# A nanobody against a Helicobacter nuclease, change by change

The starting design was a nanobody (VHH) that sat across a helix, a loop and a strand of the putative pre-16S rRNA nuclease from Helicobacter.

Target sequence: MQSILALDIGLKRIGIAKSIHNIPIPLPPILRKNRNQAAKEVSQVICDSKIQTLIVGIPKESETAAEMERRIKHFVALLEIPDNIKIHFVDESFSSFEALQRMQGSKKSKKKDGTLDSLAAMIILERFLMSQK

Starting nanobody: QVQLVESGGGLVQAGGSLRLSCAASGFTVYDNSMRWYRQAPGKEREWVAAIIAGSDETYYADSVKGRFTISRDNAKNTVYLQMNSLKPEDTAVYYCNVLIEQPSGLVDQYWGQGTQVTVSA

The two are predicted to dock like this:
Amino acid sequence: MQSILALDIGLKRIGIAKSIHNIPIPLPPILRKNRNQAAKEVSQVICDSKIQTLIVGIPKESETAAEMERRIKHFVALLEIPDNIKIHFVDESFSSFEALQRMQGSKKSKKKDGTLDSLAAMIILERFLMSQK
Amino acid sequence: QVQLVESGGGLVQAGGSLRLSCAASGFTVYDNSMRWYRQAPGKEREWVAAIIAGSDETYYADSVKGRFTISRDNAKNTVYLQMNSLKPEDTAVYYCNVLIEQPSGLVDQYWGQGTQVTVSA
């Protein structure tokens, strides 16, 4: 199976993308109402998606990268991840910026309802898929 | 070589206490987030508690908050789960778990064999 799930763990929202036949598709983001609620919902998506690989974006190149990396890894420590799933932390530097540029190409101004976070997850997944060739 | 060995399970009456231990080798418990999970008969395995790499931050599932305490002893390279005010619904096999990040970004997940906790009414 080549099902892959990508997470972009943000402060208020968690962006999600899934690979279907090697094509990345954005999924609805999960709102972070509290830590345990978000972890439960993400864990359920991981389980329901029947994936072989989970990838999690880690920012490497910002002024807040170390703090964001710590927060992301703290959240991952709360997840229920089945034994058979391979887990990758991947560099997501500028994924949100690239997502915004893609929205500008569609002539739509960005909207802060979570669309950007799922687009960033899709970009993370696209980068990962290209690195596997 | 990574190994996790749980111990300390057993039979206890409701309201009682147990302390589980997870002796680790092949990595340092301070440098890696350590977690406890449990699996009751016929149920999915569920997360119970975590202690975070490089810190003393701890997190708990709502069902055990206030009753269970995760801790570690860096000198013994061991993680503990102190379980107080045990209830019959805490009956499960308890597993120690670690996520270890490789330089490539690959994260390996390791499990112990588990230790049985049985809480009688």

Every structure and binding effect described here was computed rather than measured. Numbering is sequential along each chain, not by an antibody scheme.

The nanobody's third binding loop, CDR3, ran alongside the target strand, with G105 and V107 forming backbone hydrogen bonds to target F89 and I87. CDR2 covered the target's helical H74 and L78. Binder R35 and Y37 hydrogen-bonded to the target backbone where that helix ended, and framework residues reached the target's acidic E80 and D83. This design was the first running best.

## G to A at position 105

Changing G to A at position 105 in CDR3 was strongly disfavored by the calculation. Glycine had paired with the backbone of target F89, but with alanine the nanobody could not be placed reliably. The contacts did not explain why one methyl group cost so much.

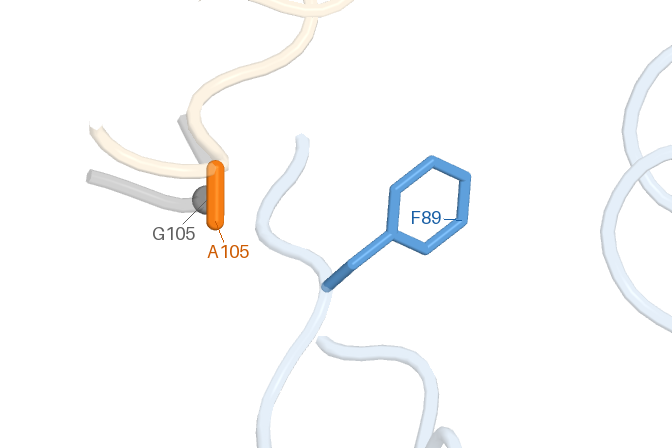
G to A at position 105 beside target F89, with the old side chain gray, the new one orange and target residues blue. Only one of the repeated predictions is pictured each time, with dashes for its possible hydrogen bonds; some don't hold up in repeat predictions, and the text doesn't count them.

## I to T at position 52

Predicted binding was greatly reduced by I to T at position 52. This CDR2 isoleucine had rested against target H74, and the threonine design had no dependable pose. A polar hydroxyl may have been a poor substitute for hydrocarbon against the histidine ring.

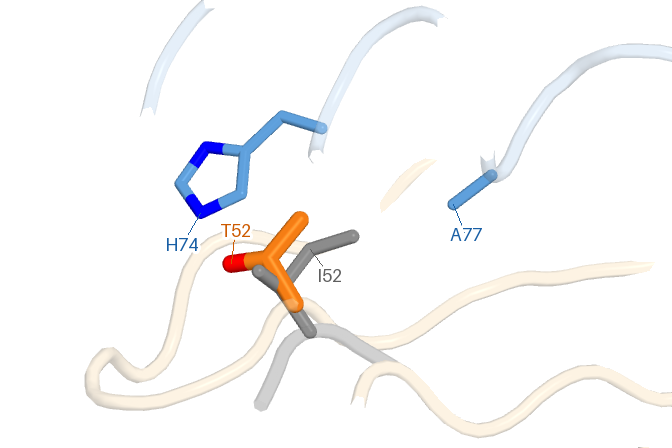
I to T at position 52, with target H74 and A77.

## G to R at position 105 and L to W at position 106

Together, G to R at position 105 and L to W at position 106 improved predicted binding, and this design became the running best. Arginine kept the backbone bond to target F89, lay against that residue and formed salt bridges with target E69 and D91, although the target's positive K60 and K73 were close.

Leucine had contacted only target H88, whereas the broad tryptophan ring also covered T53, K86, I87 and F128. Binder S104 gained a backbone hydrogen bond to H88 as well. Both charge pairing and added contact surface plausibly helped, but this design alone could not separate them.

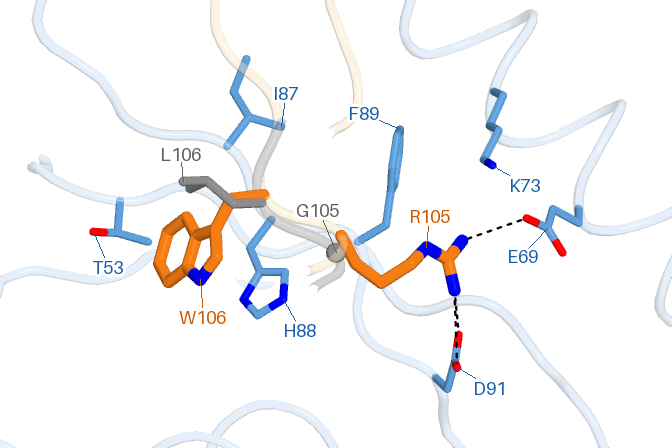
G to R at position 105 and L to W at position 106, with target T53, E69, K73, I87, H88, F89 and D91.

## S to G at position 33 and V to M at position 107

The combination of S to G at position 33 and V to M at position 107 was predicted to be highly damaging. In CDR1, S33 had only grazed target A77, while V107 had bonded to the strand and nestled against I87 and F89. The pose shifted, taking M107 to target N22 and L129 and pulling binder Y59 off target L78. The longer methionine may have fitted the strand poorly, or glycine may have loosened CDR1.

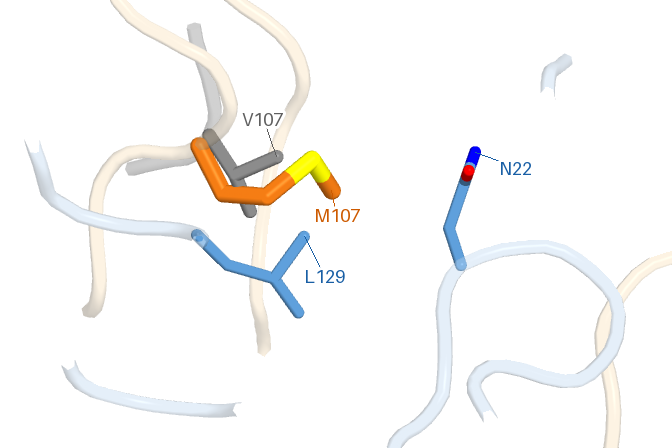
V to M at position 107 near target N22 and L129, with the old binder laid onto the new pose.

## L to P at position 99

The calculation strongly disfavored L to P at position 99. This CDR3 leucine had lightly brushed target V76, A77 and I87. Proline made no consistent contact, and binder Q109 lost its hydrogen bond to the backbone of target I81. Proline restricts the backbone and lacks an amide hydrogen, so it may have distorted the base of the loop.

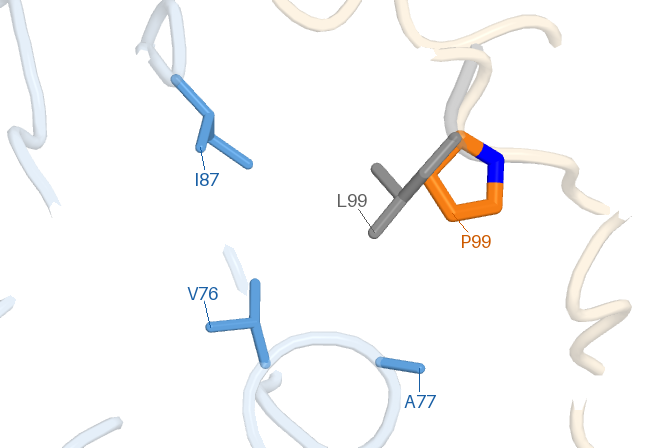
L to P at position 99, with target V76, A77 and I87.

## S to D at position 33 and Y to M at position 59

With S to D at position 33 and Y to M at position 59, predicted binding was reduced. Aspartate pressed more closely on target A77 than serine had, and methionine in CDR2 kept tyrosine's contacts with target R35 and L78. A charge beside nonpolar alanine or the loss of an aromatic ring could have been responsible.

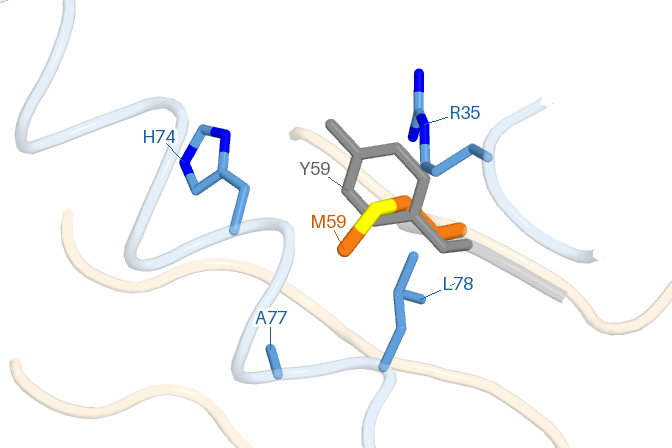
Y to M at position 59, with target R35, H74, A77 and L78.

## E to L at position 57

Changing E to L at position 57 was predicted to be advantageous, and leucine joined the running best. The CDR2 glutamate had hydrogen-bonded to target H74, which leucine only skimmed, so the contacts offered no clear explanation. Perhaps that bond had not repaid the cost of drawing a charged group partly out of water.

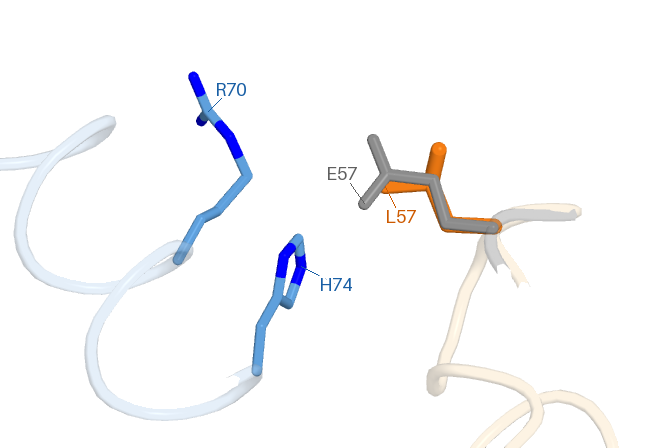
E to L at position 57, with target R70 and H74.

## I to P at position 52

Predicted binding was improved by I to P at position 52, giving a new running best. Proline preserved the contact with target H74. Nearby, binder A50 settled against target A77, and framework W47 gained packing and a backbone hydrogen bond with target E80. Unlike threonine, proline offered a wholly nonpolar side chain, and its compact ring may have let the surfaces draw closer.

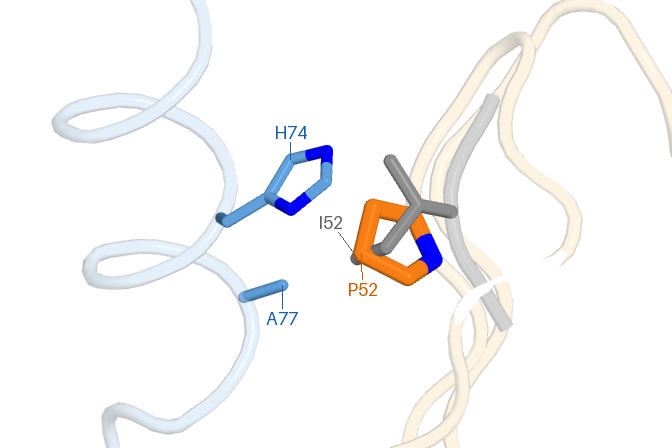
I to P at position 52, with target H74 and A77.

## W to Q at position 106

The change of W to Q at position 106 was disfavored by the calculation. Of the wide target patch under tryptophan, glutamine reached only H88. Binder S104 lost its bond to that histidine, and L57 lost the packing it had by then acquired against target H74. This suggested that the large ring contributed in its own right.

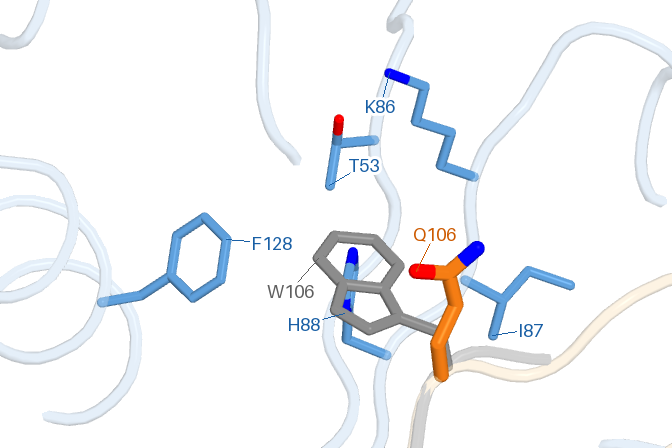
W to Q at position 106, with target T53, K86, I87, H88 and F128.

## R to E at position 35 and P to Q at position 52

Pairing R to E at position 35 with P to Q at position 52 sharply reduced predicted binding. Binder R35, in CDR1, had hydrogen-bonded to the backbone of target A77 and L79, and P52 had leaned on H74. No reliable pose remained. Glutamate cannot donate hydrogen bonds as arginine does, and glutamine made position 52 polar, so either change could have been at fault.

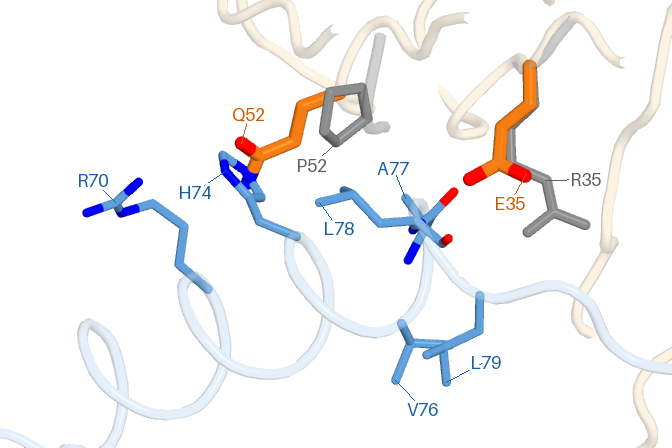
R to E at position 35 and P to Q at position 52, laid onto the earlier design's pose, with target R70, H74 and V76 to L79.

## R to W at position 35 and Y to V at position 59

A design carrying R to W at position 35 and Y to V at position 59 was heavily disfavored by the calculation. In the running best, binder R35 held the end of the helix, while Y59 lay against target R35, H74 and L78 and hydrogen-bonded to H74. The altered nanobody docked differently, with W35 on target I23, P24 and M122, and V59 on I20 and H21. Removing both anchors probably cost it the original pose.

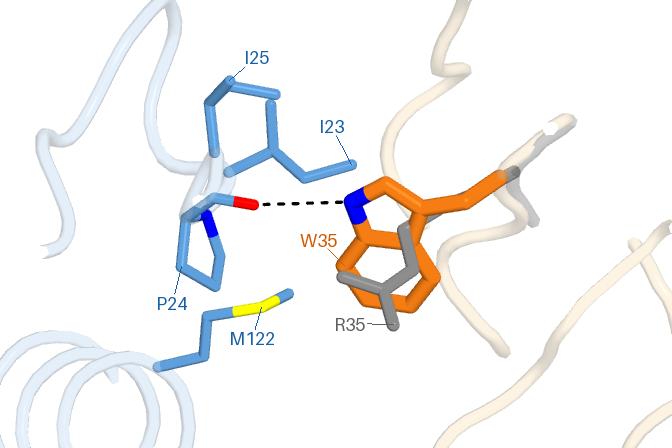
R to W at position 35 near target I23, P24, I25 and M122, with the old binder laid onto the new pose.

## S to Q at position 104

Predicted binding was essentially unchanged by S to Q at position 104, and the running best kept serine. Both residues made a backbone hydrogen bond to target H88, which probably explained why the side chain at this CDR3 position mattered little.

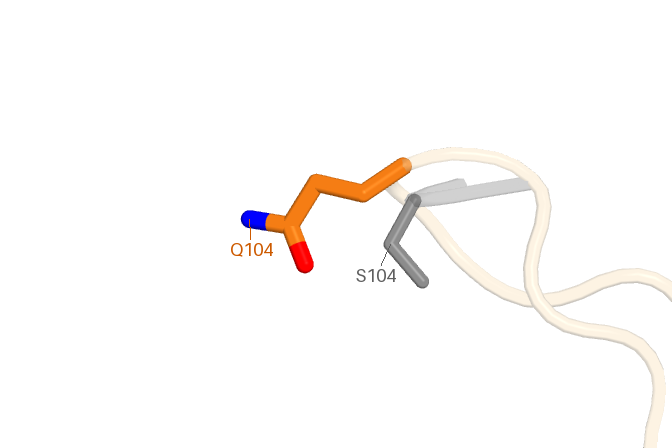
S to Q at position 104, with no target residue close enough to be drawn.

## R to V at position 105

Changing R to V at position 105 was predicted to be severely damaging. Valine retained the backbone bond to target F89 and touched H88, but gave up the salt bridges to E69 and D91. Binder L57 and S104 also lost their contacts with target H74 and H88, respectively. Backbone pairing apparently could not make up for the missing charge and reach.

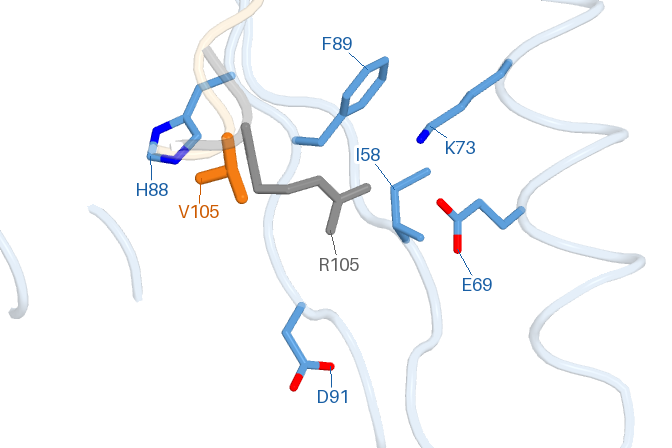
R to V at position 105, with target I58, E69, K73, H88, F89 and D91.

## W to V at position 106

The calculation strongly disfavored W to V at position 106. Tryptophan had spanned the target patch around H88 and F128, whereas valine left the pose uncertain. Shorter than leucine or glutamine, it may have been unable to keep even their contact with H88.

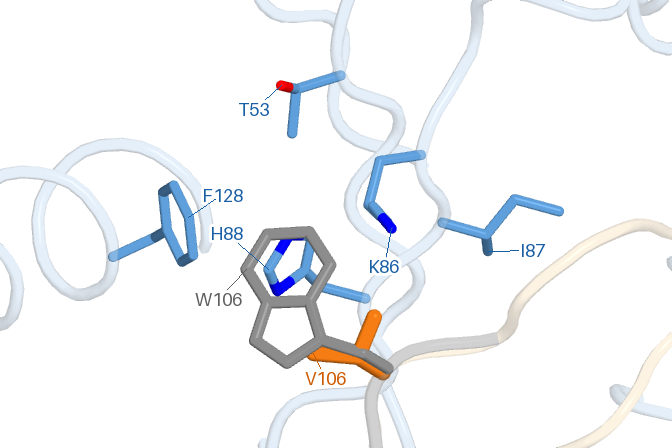
W to V at position 106, with target T53, K86, I87, H88 and F128.

## Y to T at position 59

With Y to T at position 59, predicted binding was greatly reduced. Threonine still met target L78 but lost R35 and H74, and binder A50 came away from target A77. Both side chains carry a hydroxyl, so tyrosine's advantage probably lay in the surface and reach of its ring.

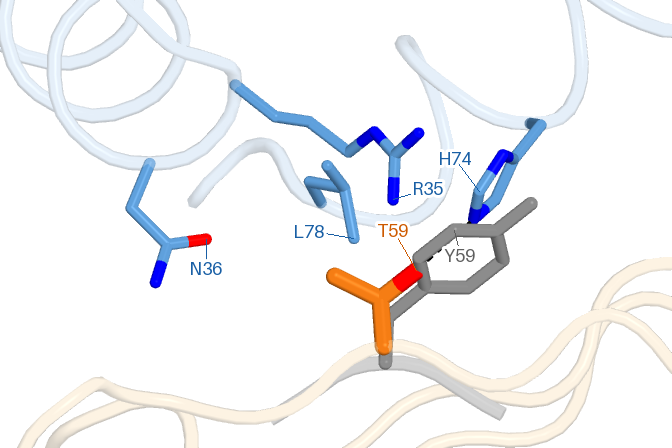
Y to T at position 59, with target R35, N36, H74 and L78.

## R to Y at position 105

The change of R to Y at position 105 was predicted to be very damaging. Tyrosine kept only the backbone bond to target F89, while binder W47 and L57 lost their packing against target E80 and H74. Since a large neutral residue fared badly, as valine had, arginine's salt bridges seemed more important than its bulk.

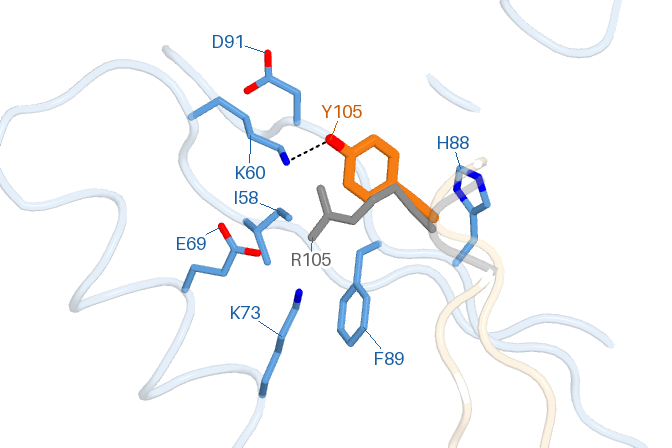
R to Y at position 105, with target I58, K60, E69, K73, H88, F89 and D91.

## The final design and what the target wants

The best design overall combined I to P at position 52, E to L at position 57, G to R at position 105 and L to W at position 106. Its modelled interface was confident, and predicted binding was greatly improved over the start.

Final nanobody: QVQLVESGGGLVQAGGSLRLSCAASGFTVYDNSMRWYRQAPGKEREWVAAIPAGSDLTYYADSVKGRFTISRDNAKNTVYLQMNSLKPEDTAVYYCNVLIEQPSRWVDQYWGQGTQVTVSA

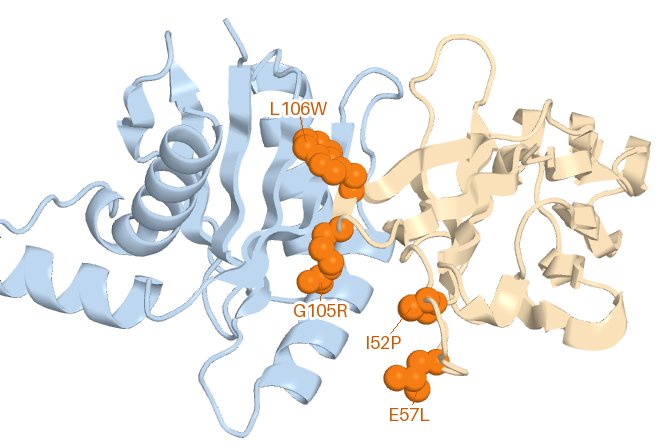
The whole final complex, with the target pale blue, the binder pale orange and side chains that differ from the start as orange spheres.

Along the target strand, the predictions favored a CDR3 that paired its backbone with I87 and F89 through binder positions 107 and 105. They preferred a long, positive side chain at 105 to reach target E69 and D91, and a large aromatic one at 106 to cover the patch around H88. Position 104 tolerated either polar residue tried.

Along the helix, they favored nonpolar proline at 52 and leucine at 57 against target H74, with tyrosine at 59 spanning H74 and L78. Binder R35 and V107 appeared worth keeping, although each was changed only alongside another residue. The predictions argued against alanine, valine or tyrosine at 105, smaller side chains at 59 or 106, polar ones at 52, and proline at 99.